Substitutions in an antibody Fv modelled against MqsR

The starting design is an antibody Fv modelled on the motility quorum-sensing regulator MqsR from Myxococcota. All structures and binding effects here are computed predictions, and none has been measured.

Target: MEKRTPTYDLEGFRQEFCSAKALRMTRTAQDTGLQLGLTLQDVVQVVQSMKRAHFSKSMTSHANHRIWQDVYHVPWGSVLLYVKLTVDDRGRLILSMKEK

Starting design: VH: QVQLLESGGKLVKPGGSLRLSCAASGFTFSYYEMIWIRQAPGKGLEWISYINRSGSKTIYADSLMGRFTISRDNAKNSLYLQMNSLRTEDTAVYYCARDDGYDDEEIKVYTYIDHWGQGTLVTVSS VL: DIVMTQSPLSLPVTPGEPASISCRSSQSSLERKSAIYVEWYLQKPGQSPQLLIYLAEILFSGVPDRFSGSGSGTDFTLKISRVEAEDAGVYYCMQRVEYPLTFGGGTKVEIK

In silico complex, binder last:
Amino acid sequence: MEKRTPTYDLEGFRQEFCSAKALRMTRTAQDTGLQLGLTLQDVVQVVQSMKRAHFSKSMTSHANHRIWQDVYHVPWGSVLLYVKLTVDDRGRLILSMKEK
Amino acid sequence: QVQLLESGGKLVKPGGSLRLSCAASGFTFSYYEMIWIRQAPGKGLEWISYINRSGSKTIYADSLMGRFTISRDNAKNSLYLQMNSLRTEDTAVYYCARDDGYDDEEIKVYTYIDHWGQGTLVTVSS
Amino acid sequence: DIVMTQSPLSLPVTPGEPASISCRSSQSSLERKSAIYVEWYLQKPGQSPQLLIYLAEILFSGVPDRFSGSGSGTDFTLKISRVEAEDAGVYYCMQRVEYPLTFGGGTKVEIK
């Protein structure tokens, strides 16, 4: 399922992911950061730069139809990042990221 | 308060069998992957086995040569290690530990060992 | 299997002085799979190991900020800016690139 409105409060993610030690990233996000030469602090700055205008869509997880995933297209230097904000089954905030 | 308490370590003869238990409390056991790690006296740490949250996937160190079986009972908040055909080189303190992370077939969050039990000593000697 | 090689094996340190521990992975960096998937553990005398650092550089909750981690690829470092008496013990690095998970041989930090 897809919708045009965010499921999650972006400011909540920016407040949570305010330092490298606070990040909870998928392995995809870790690998993307390594491929692009981003430090963990750079990833924090990607999150801090996110705006509602970057929002693309919200969609349900294939693995669990009750969990929504918010997709943002975030400019970063010369690339466009596909950033996914979601939660695990305990409600903990998760960041995923790849190059679009 | 998160607690992991191993039990069942004792003196056994080579070729014998022993079952270790790890009792979990203070957290939702079924949310965590579990591992066994051992430490021979005066030696370093050796990872020996892994089990996922449901118990459907297990991984073992090759050095065990199929002699050990990890299992869990989520209803009893318990982790187990069945050890068979014990050898003197299996003499060690055995730790249970929990891995914190998340894996739902679509996304995988990085895991790390955030709590260790106190350990239980297994001595294999004639 | 990935071999983690620690140095030094023993590190006597004066209280208040810095300490540095190295860990090197045998994993080739050809695919960059071991680039940051390293953890550091401390085993104090008579105790179970405890997590200090994961993802090479992230301090685990409750770990004092005098500890820091760095590195990528095959070379990793744990630093203590000002060693305290409670920091004595054996430090282990561990790789989480692939199973089997493997630990370094340990570095015994002793307070002089």
């Amino acid at each position: 399922m897809e919708k045009r409105t965010p499921t999650y409060d972006l400011e909540g993610f920016r407040q949570e992911f305010c330092s490298a030690k606070a990040l909870r990233m998928t392995r995809t996000a870790q690998d993307t950061g390594l491929q692009l030469g981003l430090t963990l602090q750079d990833v924090v700055q990607v999150v801090q730069s996110m705006k509602r205008a970057h929002f693309s869509k919200s969609m349900t997880s294939h693995a669990n139809h009750r969990i929504w995933q918010d997709v943002y297209h975030v400019p970063w230097g010369s690339v466009l990042l596909y950033v996914k904000l979601t939660v695990d089954d305990r409600g903990r905030l998760i960041l995923s990221m790849k190059e679009k | 308060q998160v607690q992991l308490l191993e039990s069942g370590g004792k003196l056994v003869k080579p070729g014998g069998s022993l079952r270790l238990s790890c009792a979990a409390s203070g957290f939702t056991f079924s949310y965590y992957e579990m591992i066994w790690i051992r430490q021979a006296p005066g030696k370093g740490l050796e990872w020996i086995s892994y089990i996922n949250r449901s118990g459907s996937k297990t991984i073992y160190a090759d050095s065990l040569m199929g002699r050990f079986t990890i299992s869990r009972d989520n209803a009893k908040n318990s982790l187990y290690l069945q050890m068979n055909s014990l050898r003197t080189e299996d003499t060690a303190v055995y730790y249970c530990a929990r891995d914190d992370g998340y894996d739902d077939e679509e996304i995988k969050v990085y895991t790390y060992i955030d709590h260790w039990g106190q350990g239980t000593l297994v001595t294999v000697s004639s | 299997d990935i071999v983690m090689t620690q140095s030094p094996l023993s590190l006597p340190v004066t209280p208040g002085e810095p300490a540095s521990i190295s860990c090197r992975s045998s994993q080739s960096s050809l695919e960059r799979k071991s680039a940051i998937y390293v953890e550091w553990y401390l085993q104090k005398p008579g105790q179970s190991p405890q997590l200090l650092i994961y993802l090479a550089e992230i301090l685990f909750s409750g770990v004092p900020d005098r500890f820091s981690g760095s590195g990528s690829g095959t070379d990793f470092t744990l630093k203590i800016s000002r060693v305290e008496a409670e920091d004595a013990g054996v430090y282990y690095c561990m790789q989480r690139v692939e199973y089997p998970l493997t630990f370094g041989g340990g570095t015994k930090v002793e307070i002089k």

Numbering runs sequentially along each chain rather than by an antibody scheme. In the heavy-chain CDR-H3 loop, Ile107 and Val109 rest against target Arg24, Thr26 and Ile94, while Glu106 hydrogen bonds to target Ser61 and Gln69. Heavy-chain Tyr31, Tyr32, Arg53, Asp100 and Tyr102 meet the charged target stretch from Asp88 to Arg92. The light-chain CDR-L1 and CDR-L2 loops cover a helical surface that includes target Arg27, Gln30, Leu34 and Leu40.

The first candidate is heavy-chain I107N, and its predicted affinity for the target increases greatly. Isoleucine lies against target Thr26 and Ile94. Asparagine keeps the Thr26 contact and trades Ile94 for hydrogen bonds to target Gln69 and Lys84. A small neutral amide, able to both donate and accept hydrogen bonds, seems to satisfy polar groups that a hydrocarbon cannot. This becomes the best design so far.

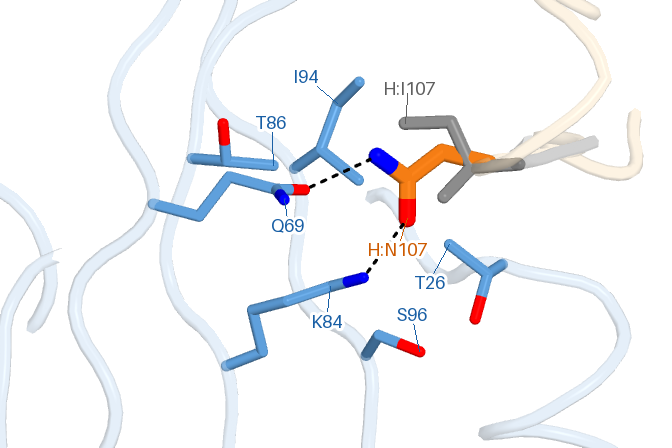
Heavy-chain I107N, with the old side chain in gray, the new one in orange and target residues, including Thr26, Gln69 and Lys84, in blue. These views use one predicted model apiece and draw its polar contacts as dashes; the description keeps to bonds found in a majority of the models.

With heavy-chain N107E, predicted engagement with the target fades sharply. This candidate yields no reliable pose, so nothing can be said of its contacts. Glutamate is longer than asparagine and charged, and it may fit poorly where the amide meets target Gln69 and Lys84. Asn107 stays.

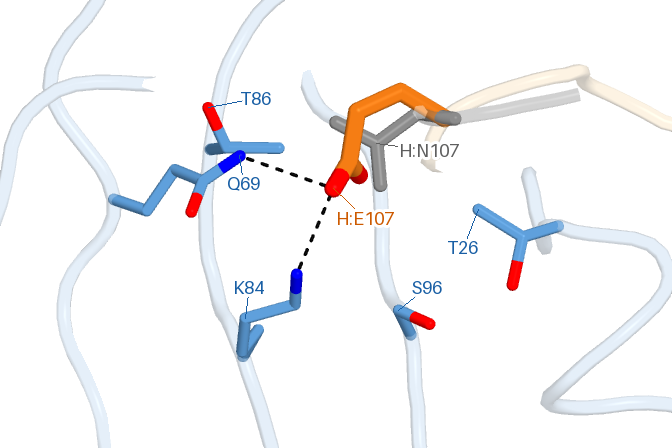
Heavy-chain N107E with target Thr26, Gln69 and Lys84.

Engineered into the best design so far, heavy-chain Y31L loosens modelled binding. Both side chains lie against target Arg90, and the heavy-chain Gly101 backbone even gains a hydrogen bond to that residue. A flat aromatic face probably suits the arginine's guanidinium group better than branched leucine does, and Tyr31 is retained.

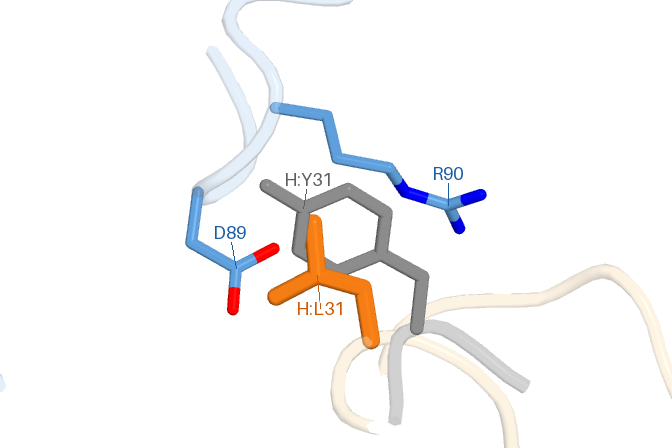
Heavy-chain Y31L with target Asp89 and Arg90.

Heavy-chain Y102F, evaluated against the target, gives a loss in predicted affinity. The ring still touches target Asp88, Asp89 and Ile94, but lacks a hydroxyl that may suit these acidic surroundings. Elsewhere, heavy-chain Tyr32 loses its hydrogen bond to target Arg90, and heavy-chain Arg53 comes near the like charges of target Arg90 and Arg92. The substitution is dropped.

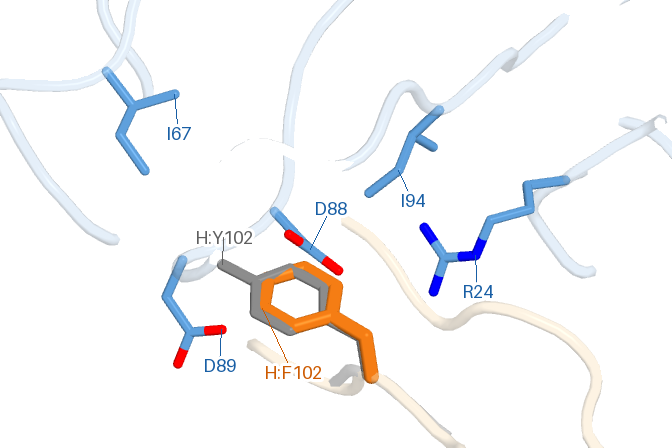
Heavy-chain Y102F with target Asp88, Asp89 and Ile94.

If light-chain I36W is tested, it is expected to come out ahead of the best design so far. Isoleucine reaches only target Leu34, whereas tryptophan spreads across Gln30, Gly33, Leu34, Thr39 and Leu40. The broad indole appears to cover surface that the smaller residue leaves open. Among other shifts, the light-chain Leu59 backbone gains a hydrogen bond to target Lys21. Trp36 is carried forward with heavy-chain Asn107.

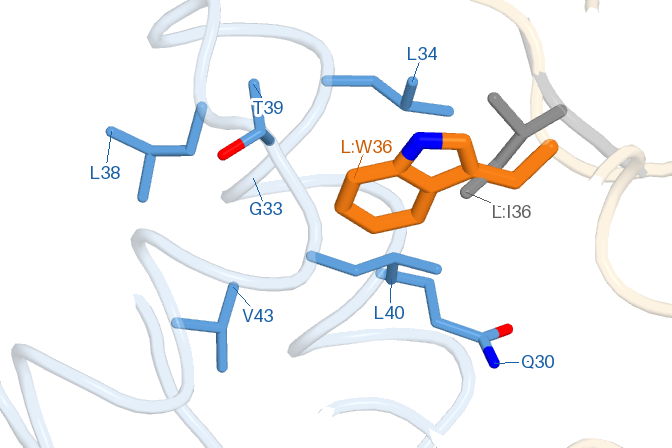
Light-chain I36W with target Gln30, Gly33, Leu34, Thr39 and Leu40.

The calculations indicate that light-chain V97D disfavors complex formation. Aspartate keeps the backbone hydrogen bond to target Arg27 and adds a salt bridge to it. However, light-chain Tyr37 loses contact with target Leu34 and the Asp31 backbone, while gaining a hydrogen bond to Gln30. The new charge pair may not repay that rearrangement and the cost of stripping water from a carboxylate. Val97 stays.

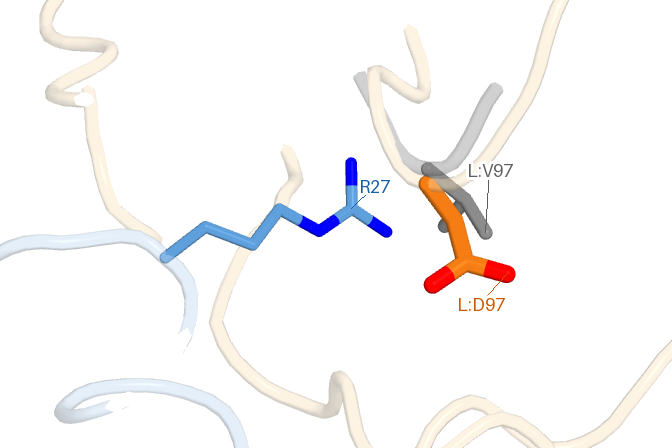
Light-chain V97D with target Arg27.

The heavy-chain Y102R candidate's computed affinity decreases greatly. Tyrosine spans target Asp88, Asp89 and Ile94, but arginine touches only Asp88 and forms no salt bridge. Although the aspartates might seem to invite a positive charge, this stretch also holds target Arg90 and Arg92. Lost ring packing, perhaps with repulsion, is a plausible cause, and Tyr102 is kept.

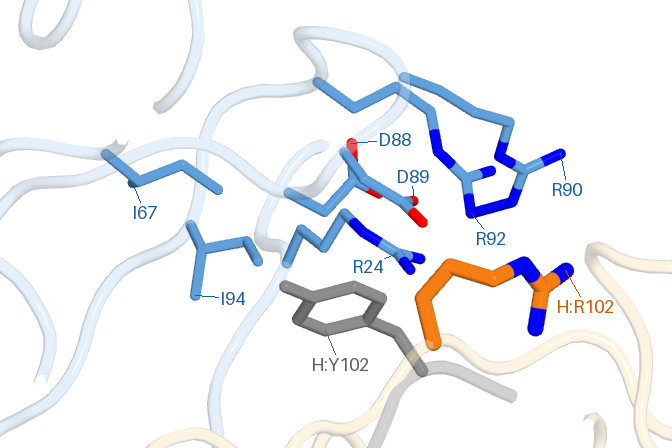
Heavy-chain Y102R with target Asp88, Asp89, Arg90, Arg92 and Ile94.

For heavy-chain N107D, modelled engagement with the target falls steeply. Aspartate gives up the hydrogen bonds to target Gln69 and Lys84 and bonds instead to Thr26, Thr28 and Ser96. Heavy-chain Tyr102, Glu106 and Val109 each lose a contact as well. Since aspartate matches asparagine in size and glutamate also fares badly, the site appears to need the neutral amide, which is retained.

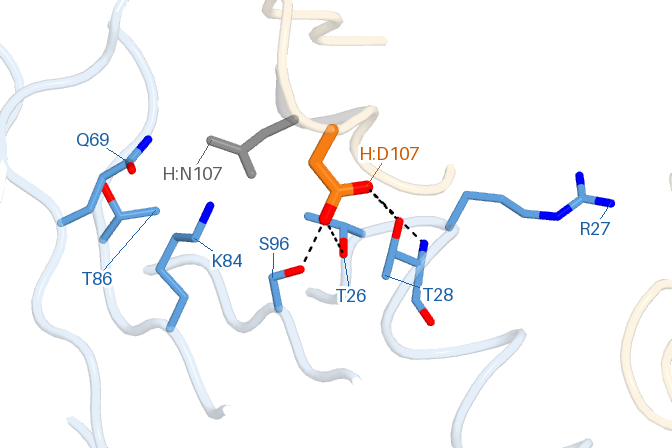
Heavy-chain N107D with target Thr26, Thr28, Gln69, Lys84 and Ser96.

Introduced into the best design so far, light-chain S34L tightens predicted binding. Serine and leucine both merely graze the target's own Leu34, so direct contact does not explain the gain. The effect may be indirect: heavy-chain Tyr110 now lies against target Arg27 and hydrogen bonds to it, and light-chain Trp36 reaches target Met25, although light-chain Tyr37 loses a bond to the target Asp31 backbone. The substitution is carried forward.

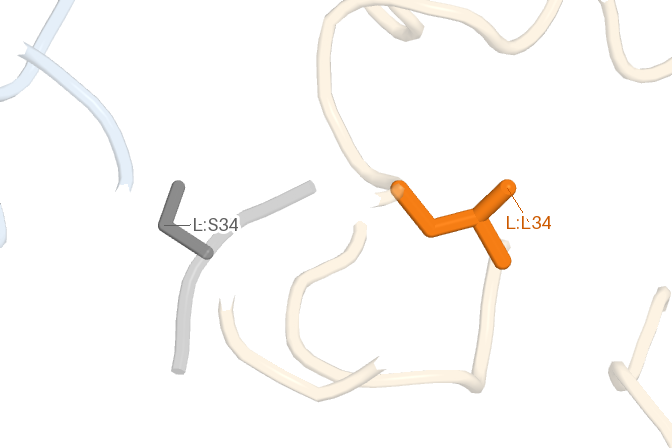
Light-chain S34L, with the old binder laid onto the new pose and no target residue near enough to draw.

Heavy-chain Y31W, assessed against the target, shows essentially no change in predicted affinity. Tryptophan rests on target Arg90 as tyrosine does, while light-chain Trp36 slips off target Met25. Taken with the leucine result, this suggests that an aromatic face matters here and that a larger one adds little. The design keeps Tyr31.

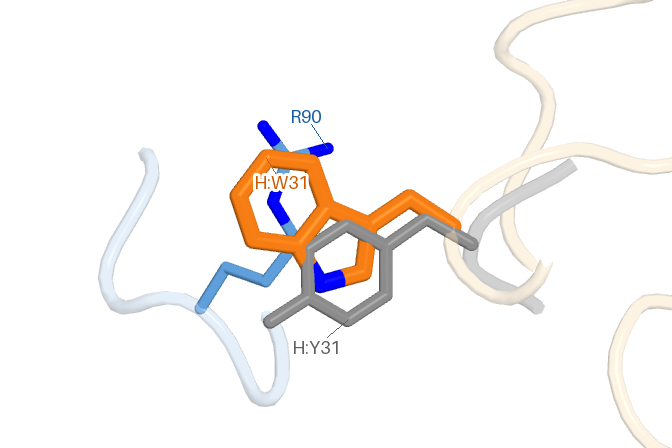
Heavy-chain Y31W with target Arg90.

In a test, heavy-chain V109G is expected to fall far behind the best design so far. Valine nestles against target Arg24, Met25, Thr26 and Ile94, whereas glycine hardly reaches the surface. Removing the side chain probably leaves a gap and makes the loop more flexible. Heavy-chain Tyr110 also loses its hydrogen bond to target Arg27, and new contacts elsewhere evidently do not compensate. Val109 stays.

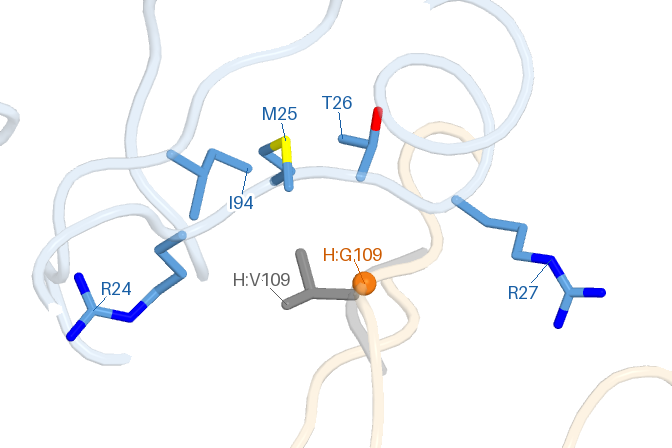
Heavy-chain V109G with target Arg24, Met25, Thr26 and Ile94.

By calculation, the light-chain W36I reversion strongly disfavors the complex. Tryptophan at this stage contacts target Met25, Gln30, Gly33, Leu34, Leu38, Thr39, Leu40 and Val43, and its backbone hydrogen bonds to Gln30. Isoleucine keeps only the packing against Gln30 and Leu34. This supports the idea that the large ring anchors the light chain on a mostly nonpolar patch, and Trp36 remains.

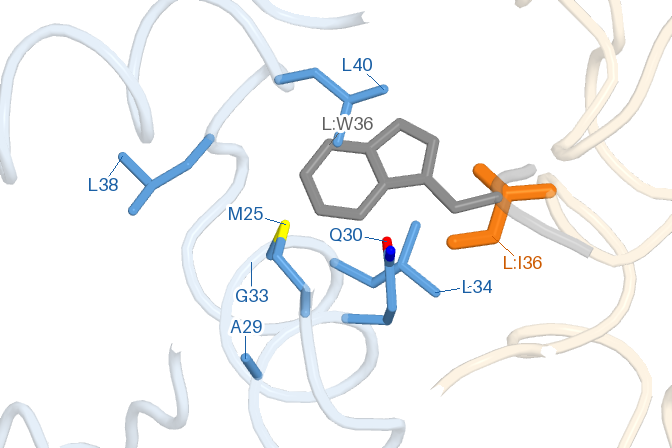
Light-chain W36I with target Met25, Gln30, Gly33, Leu34, Leu38 and Leu40.

The light-chain L55I candidate's predicted affinity decreases. Either isomer touches target Leu40, so the local contact does not account for the difference. Branching closer to the backbone may shift the pose: heavy-chain Val109 leaves target Met25 and Thr26, and heavy-chain Tyr110 exchanges its hydrogen bond to target Arg27 for contacts with Met25 and Gln30. Leu55 is kept.

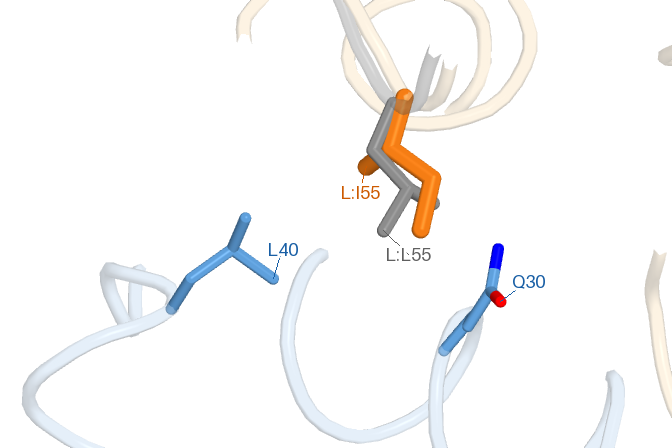
Light-chain L55I with target Gln30 and Leu40.

With light-chain R96Y, engagement with the target is predicted to fade. Neither residue does more than brush target Arg27, but heavy-chain Tyr110 loses its hydrogen bond to that arginine. Light-chain Arg96 may therefore help to position neighboring side chains, and it stays in the design.

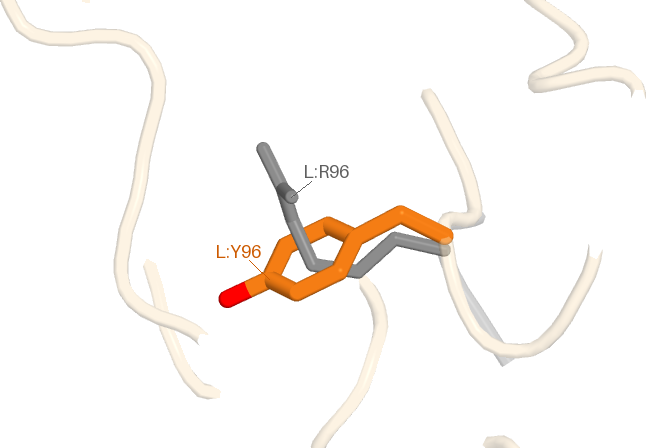
Light-chain R96Y, with no target residue close enough to be shown.

Built into the best design so far, which now has light-chain Trp36 and Leu34, heavy-chain Y102F again loosens modelled binding. The ring contacts with target Asp88, Asp89 and Ile94 persist. This time heavy-chain Arg53 approaches the like charge of target Arg24, and light-chain Arg32 loses a hydrogen bond to the target Gln35 backbone. A loss in both backgrounds suggests that the hydroxyl matters, though no specific bond to it is evident. Tyr102 remains.

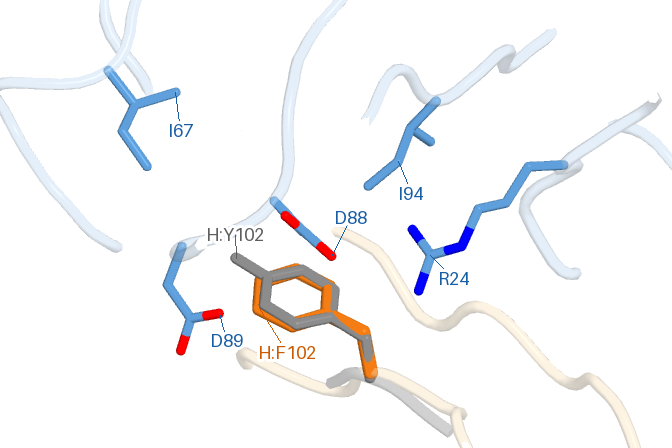
Heavy-chain Y102F with target Arg24, Asp88, Asp89 and Ile94.

Light-chain E57D, modelled against the target, brings a loss in computed affinity. Glutamate leans on target Leu40, while aspartate, one methylene shorter, scarcely reaches it. Neighboring light-chain Ile58 also loses contact with target Ala20. With the charge unchanged, reach is the likely difference, and Glu57 is retained.

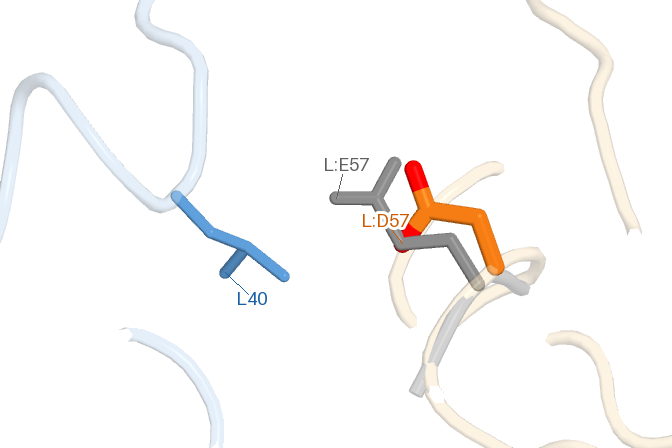
Light-chain E57D with target Leu40.

If tested, light-chain L59P is expected to come out about level with the best design so far. Both residues hydrogen bond to target Lys21 through the backbone, which probably explains why the side chain makes little difference. The substitution is not adopted.

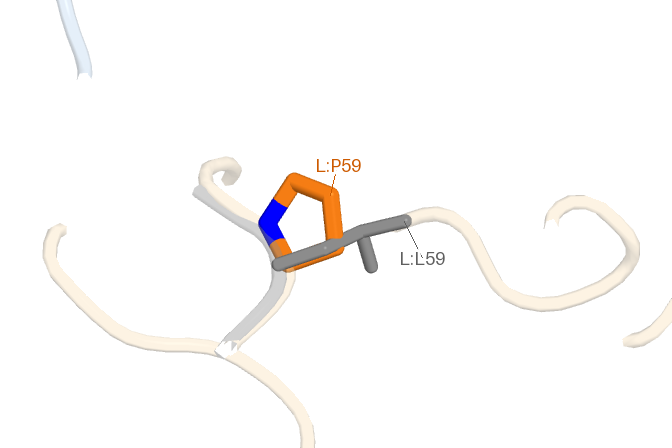
Light-chain L59P, with no target residue within drawing range.

The best design overall combines heavy-chain I107N with light-chain S34L+I36W. It is predicted to bind far better than the starting design, and its interface is modelled with confidence.

Final design: VH: QVQLLESGGKLVKPGGSLRLSCAASGFTFSYYEMIWIRQAPGKGLEWISYINRSGSKTIYADSLMGRFTISRDNAKNSLYLQMNSLRTEDTAVYYCARDDGYDDEENKVYTYIDHWGQGTLVTVSS VL: DIVMTQSPLSLPVTPGEPASISCRSSQSSLERKLAWYVEWYLQKPGQSPQLLIYLAEILFSGVPDRFSGSGSGTDFTLKISRVEAEDAGVYYCMQRVEYPLTFGGGTKVEIK

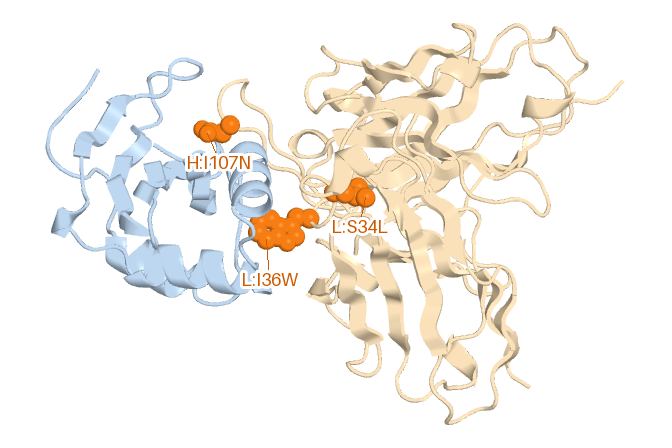
The whole final complex, with the target in pale blue, the binder in pale orange and the side chains that differ from the start as orange spheres.

Against MqsR, the predictions favor a binder anchored through both chains. On the heavy chain they favor a neutral asparagine at 107 for target Gln69 and Lys84, a packing valine at 109 for target Arg24 to Thr26 and Ile94, and tyrosine, hydroxyl included, at 102 beside target Asp88 and Asp89. An aromatic ring at heavy-chain 31 suits target Arg90. Heavy-chain Arg53, Asp100 and Glu106 supply salt bridges in the model, though no candidate probes them.

On the light chain, the predictions favor a broad tryptophan at 36 over the patch around target Gly33, Leu34 and Leu40, with Leu55 and Glu57 also meeting target Leu40. Leucine at light-chain 34 and arginine at light-chain 96 appear to help indirectly, while light-chain 59 tolerates proline. The calculations argue against acids at heavy-chain 107, against shrinking heavy-chain Val109 or light-chain Trp36, and against adding a charge merely because an opposite one lies nearby, as with arginine at heavy-chain 102 or aspartate at light-chain 97.